# Antibody mutations at the surface of a Sel1 repeat protein

The target is a Sel1 repeat protein from Pseudomonadota.

Target sequence: MVNDARGRAMVNLAEVAPLICVPLNREDLDFLVKADAGSADAQNDIGQLFSNAGKPKIALYWLEQAARQGHADAMQWLGRCYIGGEGVPKNKNIGFMWIAKAAAHGHVIAQAQMQDSFTFRLQQV

Starting antibody Fv, numbered sequentially along each chain: VH: QVQLVQSGAEVKKPGASVKVSCKAFGYTFTDYFMHWVRQAPGQGLEWVGWIFPGSGSTRYAQKFQGRVTMTRDTSISTAYMELSRLRSDDTAVYYCARADFLDIGSLDSWGQGTMVTVSS VL: DIQMTQSPSSVSASVGDRVTIACQASQYIRYALNWYQQRPGKAPQLLIYKASTLQSGVPSRFSGSGSGTDFTLTINSLQPEDFATYYCQQDYSLPVTFGGGTKLEIK

The predicted pose of the binder on its target:
Amino acid sequence: MVNDARGRAMVNLAEVAPLICVPLNREDLDFLVKADAGSADAQNDIGQLFSNAGKPKIALYWLEQAARQGHADAMQWLGRCYIGGEGVPKNKNIGFMWIAKAAAHGHVIAQAQMQDSFTFRLQQV
Amino acid sequence: QVQLVQSGAEVKKPGASVKVSCKAFGYTFTDYFMHWVRQAPGQGLEWVGWIFPGSGSTRYAQKFQGRVTMTRDTSISTAYMELSRLRSDDTAVYYCARADFLDIGSLDSWGQGTMVTVSS
Amino acid sequence: DIQMTQSPSSVSASVGDRVTIACQASQYIRYALNWYQQRPGKAPQLLIYKASTLQSGVPSRFSGSGSGTDFTLTINSLQPEDFATYYCQQDYSLPVTFGGGTKLEIK
Repeated sequence: MVNDARGRAMVNLAEVAPLICVPLNREDLDFLVKADAGSADAQNDIGQLFSNAGKPKIALYWLEQAARQGHADAMQWLGRCYIGGEGVPKNKNIGFMWIAKAAAHGHVIAQAQMQDSFTFRLQQV
Repeated sequence: QVQLVQSGAEVKKPGASVKVSCKAFGYTFTDYFMHWVRQAPGQGLEWVGWIFPGSGSTRYAQKFQGRVTMTRDTSISTAYMELSRLRSDDTAVYYCARADFLDIGSLDSWGQGTMVTVSS
Repeated sequence: DIQMTQSPSSVSASVGDRVTIACQASQYIRYALNWYQQRPGKAPQLLIYKASTLQSGVPSRFSGSGSGTDFTLTINSLQPEDFATYYCQQDYSLPVTFGGGTKLEIK
């Protein structure tokens, strides 16, 4: 994280501004500040916001930050991005690695996905 | 064009069983979850459970655990829901609906529904 | 289980009106919220998934917004075919659960 001359945490405008066609309410702006400061919950929320807004490359940046901190929802979402090729070339192996991590962290949907992951992977040959 | 076609209406007595079928068209049947959702007359939607046709794995809402069995026949792209020990409050329209593996709870295509009436 | 509460339970409106329907989850569900339209005597149809993404073929007069626990479906310039019952549904956790529905009636 880079701080300004006054020591305050900076929002990374280079990651947001070029694609900021997304309406952001006050709650979203608060999450952006917290995400820049390192909050995994906020990083996940902002990542999913950008994914829903059709900005998958920006979404991946934030989801990866949250996932590296062990955020189960971010891991599951990141996994589906790799499986579906959203913002990144499709890669089922990396995708299911993230789904498996999410499942190990108690993510209910990821646990359901892992139950059928072997069968699903074979059918996509 | 995705289409789910269900079996016809059923009239049953209390204590009987019913088996509803749902034939899938226009997509790879084994790659999508198939949900079952019911709607009592004049009421909202209630999730019964799902099956993943590729593996046959199932999950049932706790309310139906022990009375519902979901199966499929992949050779004819058909899912089945069987509900046993029927009661009058099982009277409802039963829908099948599919969901993509990546969005396993988003029901993007629905069958036309099967009315099951349970009366003495 | 995550409980979904819709309001209002019914609303009367005229063709051309703008209508807003609210849905509240009993816990944070991020963007894992879907909206369905059910016309009388018909199966539900997916309108919106992931809170704000329109399903293919859905007219642009429909929009969804919200995140976390509070969500809104908005219908701009109502058409005769929009008079139906609308359901929200969460898919954040299992079991998936539906709101009680909002019946939109012609005034």

Every structure and effect on binding described here is a computed prediction, not a measurement.

## The heavy-chain loops and CDR-L3

Problem 1. In the starting design, the first baseline, heavy-chain Phe52 rests against target Asp116 and Phe120. Light-chain Tyr92 touches and hydrogen-bonds to target Asp73. Does predicted binding survive heavy-chain F52A + light-chain Y92L intact?

Solution. No, it weakens, and no reliable complex emerges. Losing either ring, or the hydrogen bond, could be responsible.

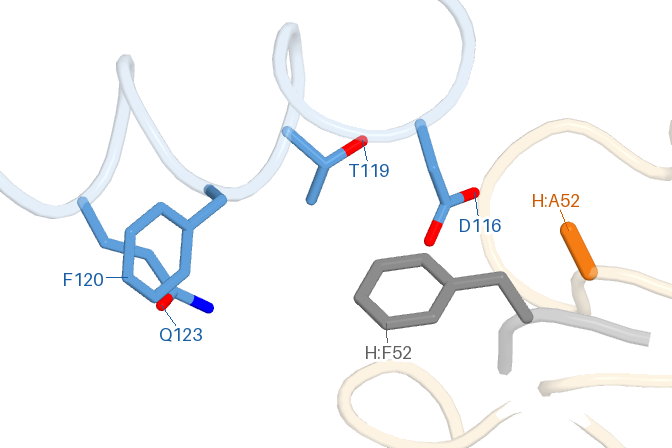
Heavy-chain F52A, with the old side chain gray, the new one orange, and target Asp116, Thr119, Phe120 and Gln123 blue. In every panel, a dashed line is a polar contact in that particular model; some don't hold up in repeat predictions, and the text doesn't count them.

Problem 2. Heavy-chain F52L + I104L replaces the same phenylalanine along with Ile104, which lies against target Ile109 and Gln113. What verdict describes the predicted consequence for binding?

Solution. Decline. The antibody cannot be placed with confidence. Both positions remain hydrophobic, so shape probably matters for at least one.

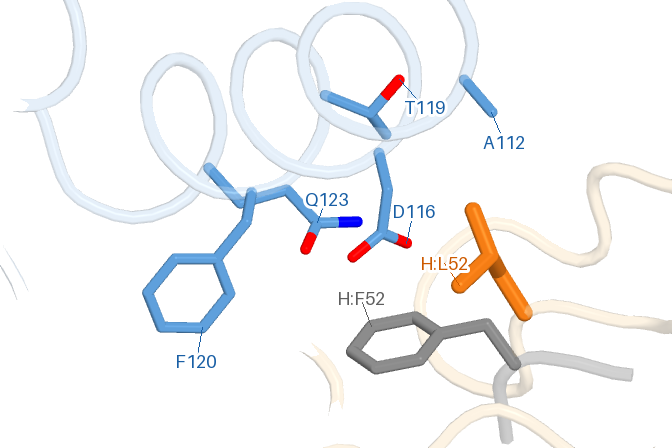
Heavy-chain F52L near target Asp116 and Phe120.

Problem 3. Heavy-chain Phe33 grazes target Asp116, while heavy-chain Gly54 just reaches target Thr119 and Gln123. Is the computed effect of heavy-chain F33W + G54R on affinity positive, negative, or null?

Solution. Negative, with no dependable contacts to inspect. Added bulk may crowd the interface, or the loop may need glycine's flexibility.

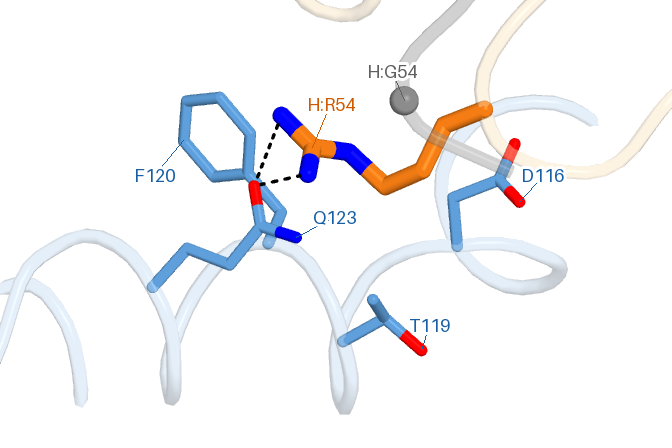
Heavy-chain G54R near target Thr119 and Gln123.

Problem 4. Heavy-chain Phe101 nestles among target Phe96, Gln113, Asp116 and Phe120, and its backbone hydrogen-bonds to Gln113, which heavy-chain Ile104 also touches. After heavy-chain F101I + I104Y, is the antibody predicted to attach better?

Solution. No, it is expected to attach less well, and its placement is uncertain. Isoleucine may underfill the ring's space, or tyrosine may be too large.

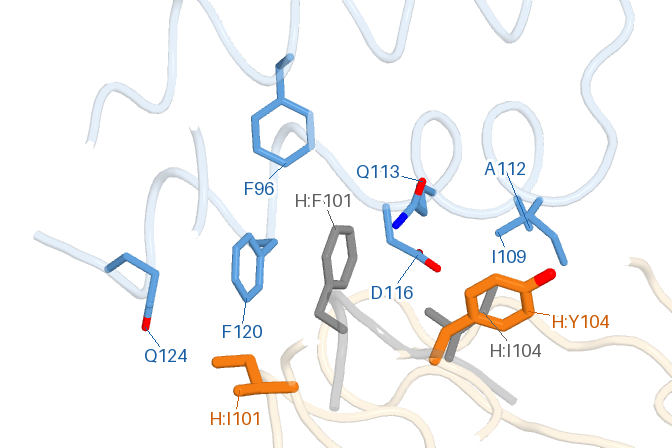
Heavy-chain F101I + I104Y laid onto the baseline's pose, with target Phe96, Ile109, Gln113 and Phe120.

## The acidic patch around target Asp73

Problem 5. Light-chain Arg30 forms salt bridges with target Asp41, Asp45 and Asp73. Should light-chain R30Y go into an affinity-maturation round?

Solution. Yes; it boosts predicted binding and joins the baseline. Tyr30 lies against target Gln48 and Asp73 and hydrogen-bonds to the latter. Exposed salt bridges often yield little because water competes for the charges, so a ring offering both packing and a hydroxyl may suit this spot better.

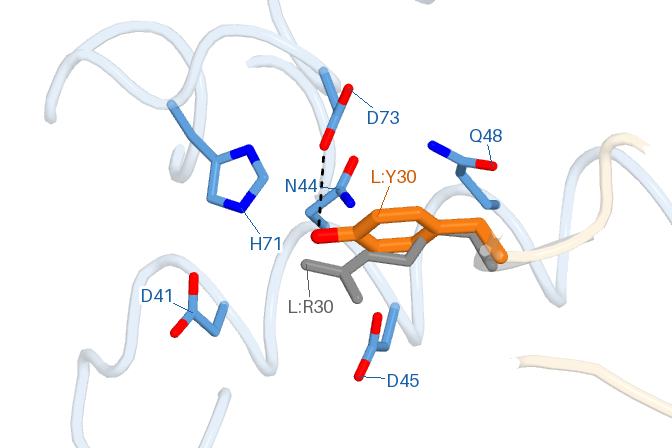
Light-chain R30Y among target Asp41, Asp45, Gln48 and Asp73.

Problem 6. Heavy-chain I104L + light-chain Y92F alters the isoleucine beside target Ile109 and Gln113 and the tyrosine bonded to target Asp73. Would this variant be expected to bind better or worse than the baseline?

Solution. Far worse, with no trustworthy binding geometry. Phenylalanine lacks the hydroxyl that can bond to Asp73, a plausible cause, though this trial cannot separate the mutations.

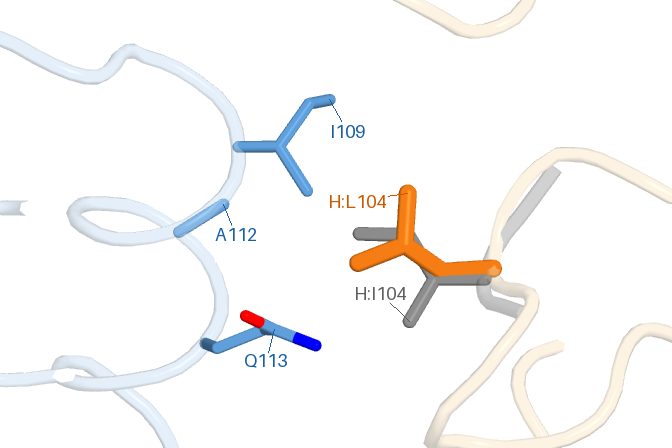
Heavy-chain I104L beside target Ile109, Ala112 and Gln113.

## Within CDR-H3

Problem 7. Heavy-chain Phe101 sets its ring against target Phe96 and Phe120. Does modelled binding survive heavy-chain F101L intact?

Solution. No, it weakens sharply, and the prediction settles on no clear complex. Leucine is hydrophobic too, so the ring's size and flat face probably matter.

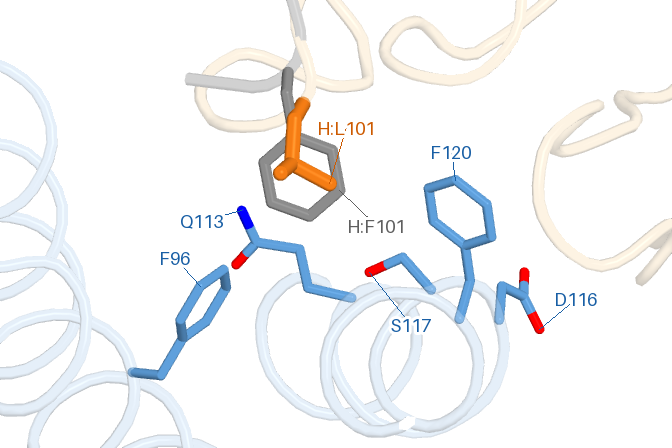
Heavy-chain F101L with target Phe96, Gln113, Asp116 and Phe120.

Problem 8. Heavy-chain Ser106 makes no consistent contact with the target. What does heavy-chain S106T bring to predicted binding?

Solution. Improvement, and the mutation is carried forward. Thr106 also lacks a consistent target partner, so contacts do not explain the gain. Its branched side chain might steady the loop.

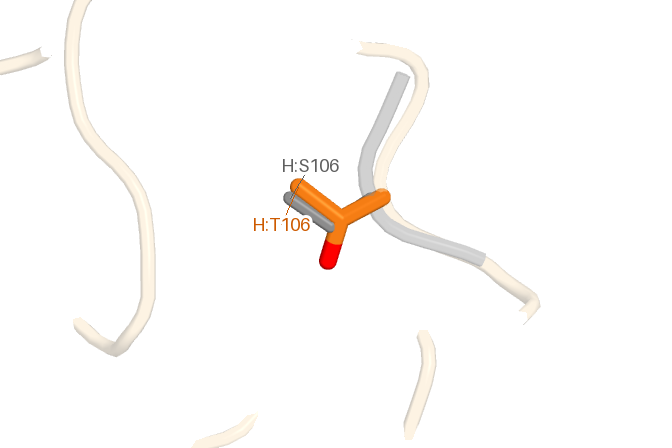
Heavy-chain S106T, with no target residue close enough to draw.

## Around target Asp73, Asp116 and Gln123

Problem 9. Heavy-chain Phe33 only brushes target Asp116, and light-chain Tyr92 hydrogen-bonds to target Asp73. Is the predicted effect of heavy-chain F33Y + light-chain Y92K on affinity positive, negative, or null?

Solution. Positive, and both enter the baseline. Tyr33 hydrogen-bonds to target Asp116 and the backbone of Ala112, while Lys92 forms a salt bridge with target Asp73. Either polar pairing could account for the gain.

Elsewhere, light-chain Tyr28 gains packing and a hydrogen bond with target Asp45. Heavy-chain Asp31 and the backbone of heavy-chain Thr30 lose their bonds to target Gln123, and heavy-chain Ser55 stops packing against target Thr119.

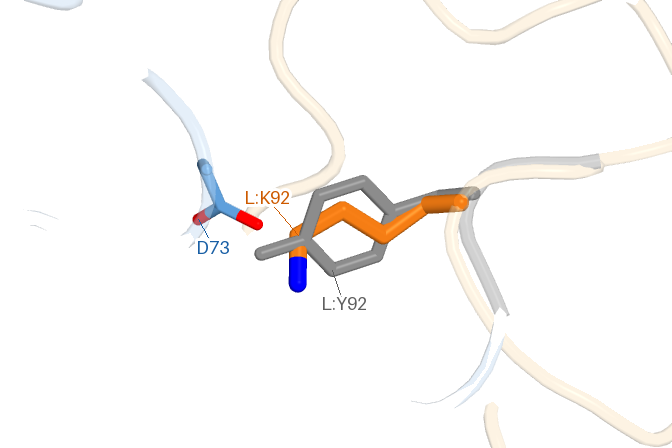
Light-chain Y92K with target Asp73.

Problem 10. In this baseline, heavy-chain Phe101 still contacts target Phe96, Gln113, Asp116 and Phe120. Is the antibody expected to attach better after heavy-chain F101L?

Solution. No, it is predicted to attach less well. Leu101 keeps the backbone bond to target Gln113 but loses the ring's packing, the likely cause. Heavy-chain Leu102 also stops packing against target Arg80, and light-chain Tyr28 loses its bond to target Asp45.

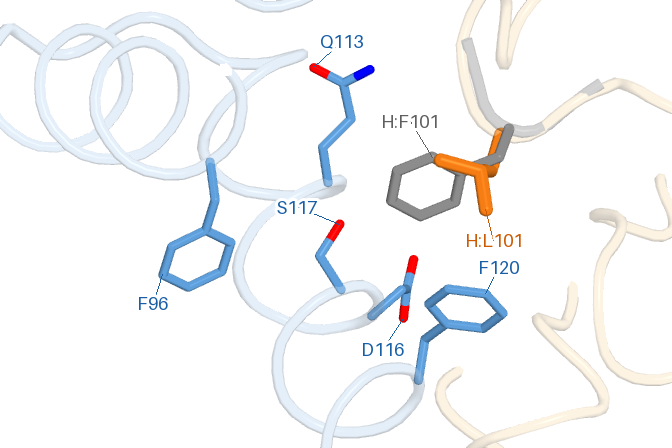
Heavy-chain F101L among target Phe96, Gln113 and Phe120.

Problem 11. Heavy-chain Thr30 now hydrogen-bonds to target Gln123 through its side chain. Should heavy-chain T30Y go into an affinity-maturation round?

Solution. Optional; predicted binding seems unaffected, and the baseline keeps threonine. The tyrosine leans on Gln123 instead of bonding to it. Among other shifts, light-chain Tyr30 trades hydrogen bonds with target Asn44 and Asp73 for one with His71. Gains and losses may roughly cancel.

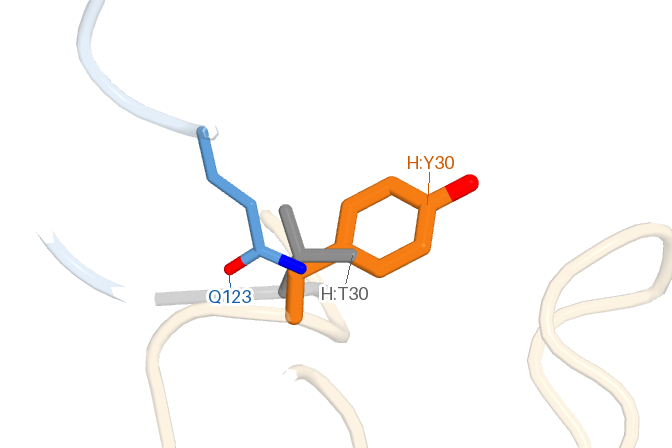
Heavy-chain T30Y beside target Gln123.

## Around target Ile109 and Trp77

Problem 12. Heavy-chain F101V + I104R replaces the ring beside target Phe96 and Phe120 and the isoleucine touching target Ile109. Would predicted binding be better or worse than the baseline's?

Solution. Far worse, and no credible arrangement is found. Losing the ring probably hurts again, and a charge beside nonpolar Ile109 may add to the cost.

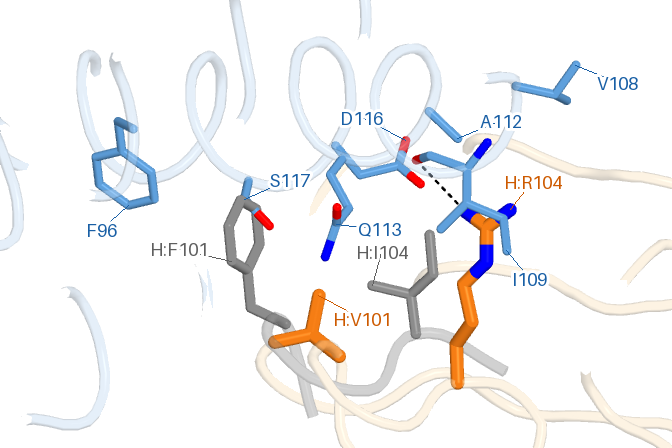
Heavy-chain F101V + I104R with target Phe96, Val108, Ile109 and Gln113.

Problem 13. Heavy-chain Arg59 skims target Ala112. Light-chain Lys50 rests on target Trp77, bonds through its backbone to target Asn52, and sits near the like charge of target Arg80. Does predicted binding survive heavy-chain R59V + light-chain K50N intact?

Solution. No, it weakens. Asn50 keeps both contacts without the repulsion, Val59 has no regular target partner, and heavy-chain Leu102 loses its packing against target Arg80. That loss may contribute, but the contacts do not show which mutation is responsible.

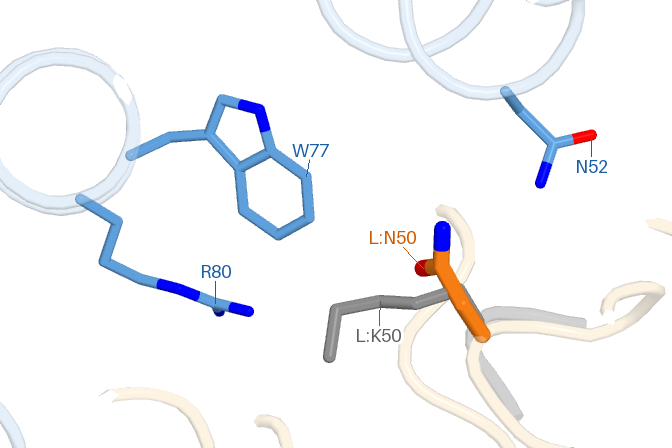
Light-chain K50N with target Asn52, Trp77 and Arg80.

Problem 14. Heavy-chain Ile104 sits against target Ile109. Which verdict describes the predicted binding consequence of heavy-chain I104L alone?

Solution. None. The variant fares about the same, so isoleucine stays. Leu104 touches target Ile109 and Gln113, apparently an adequate substitute. This points toward F52L and Y92F as the costly mutations in trials 2 and 6, although those baselines differ.

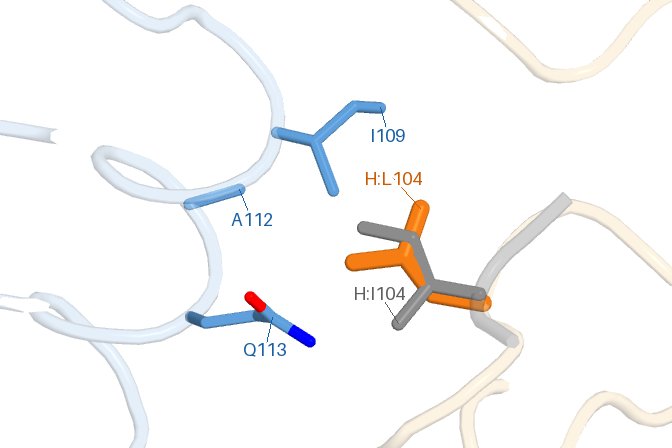
Heavy-chain I104L with target Ile109, Ala112 and Gln113.

## The whole interface

The best design combines heavy-chain F33Y + S106T with light-chain R30Y + Y92K. It is predicted to bind far better than the start, with moderate confidence in the modelled interface.

Final sequence: VH: QVQLVQSGAEVKKPGASVKVSCKAFGYTFTDYYMHWVRQAPGQGLEWVGWIFPGSGSTRYAQKFQGRVTMTRDTSISTAYMELSRLRSDDTAVYYCARADFLDIGTLDSWGQGTMVTVSS VL: DIQMTQSPSSVSASVGDRVTIACQASQYIYYALNWYQQRPGKAPQLLIYKASTLQSGVPSRFSGSGSGTDFTLTINSLQPEDFATYYCQQDKSLPVTFGGGTKLEIK

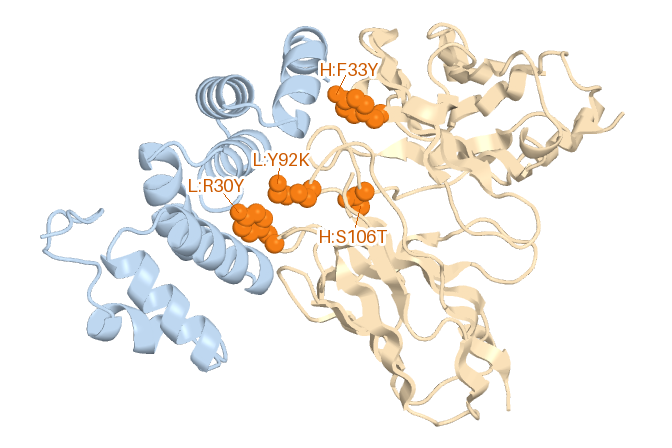
The final complex, with the target pale blue, the antibody pale orange, and side chains that differ from the start as orange spheres.

In the heavy chain, the predictions favor an aromatic ring at 101 against target Phe96 and Phe120, isoleucine or leucine at 104 against target Ile109, and threonine at 106. The favored design also surrounds target Asp116 with heavy-chain Tyr33, Phe52, Ser55 and Ser57, and meets target Arg80 with heavy-chain Leu102 and Asp103. The two serines, Leu102 and Asp103 remain untested.

In the light chain, they favor tyrosine over arginine at 30, despite the acidic surroundings, and apparently a polar partner for target Asp73 at 92. Light-chain Lys92 and heavy-chain Tyr33 are supported only as a pair.

Above all, the predictions argue against replacing heavy-chain Phe101 with a smaller aliphatic residue. Paired trials also suggest caution about removing the ring at heavy-chain 52, making light-chain 92 nonpolar, adding bulk with heavy-chain F33W + G54R, or combining heavy-chain R59V + light-chain K50N.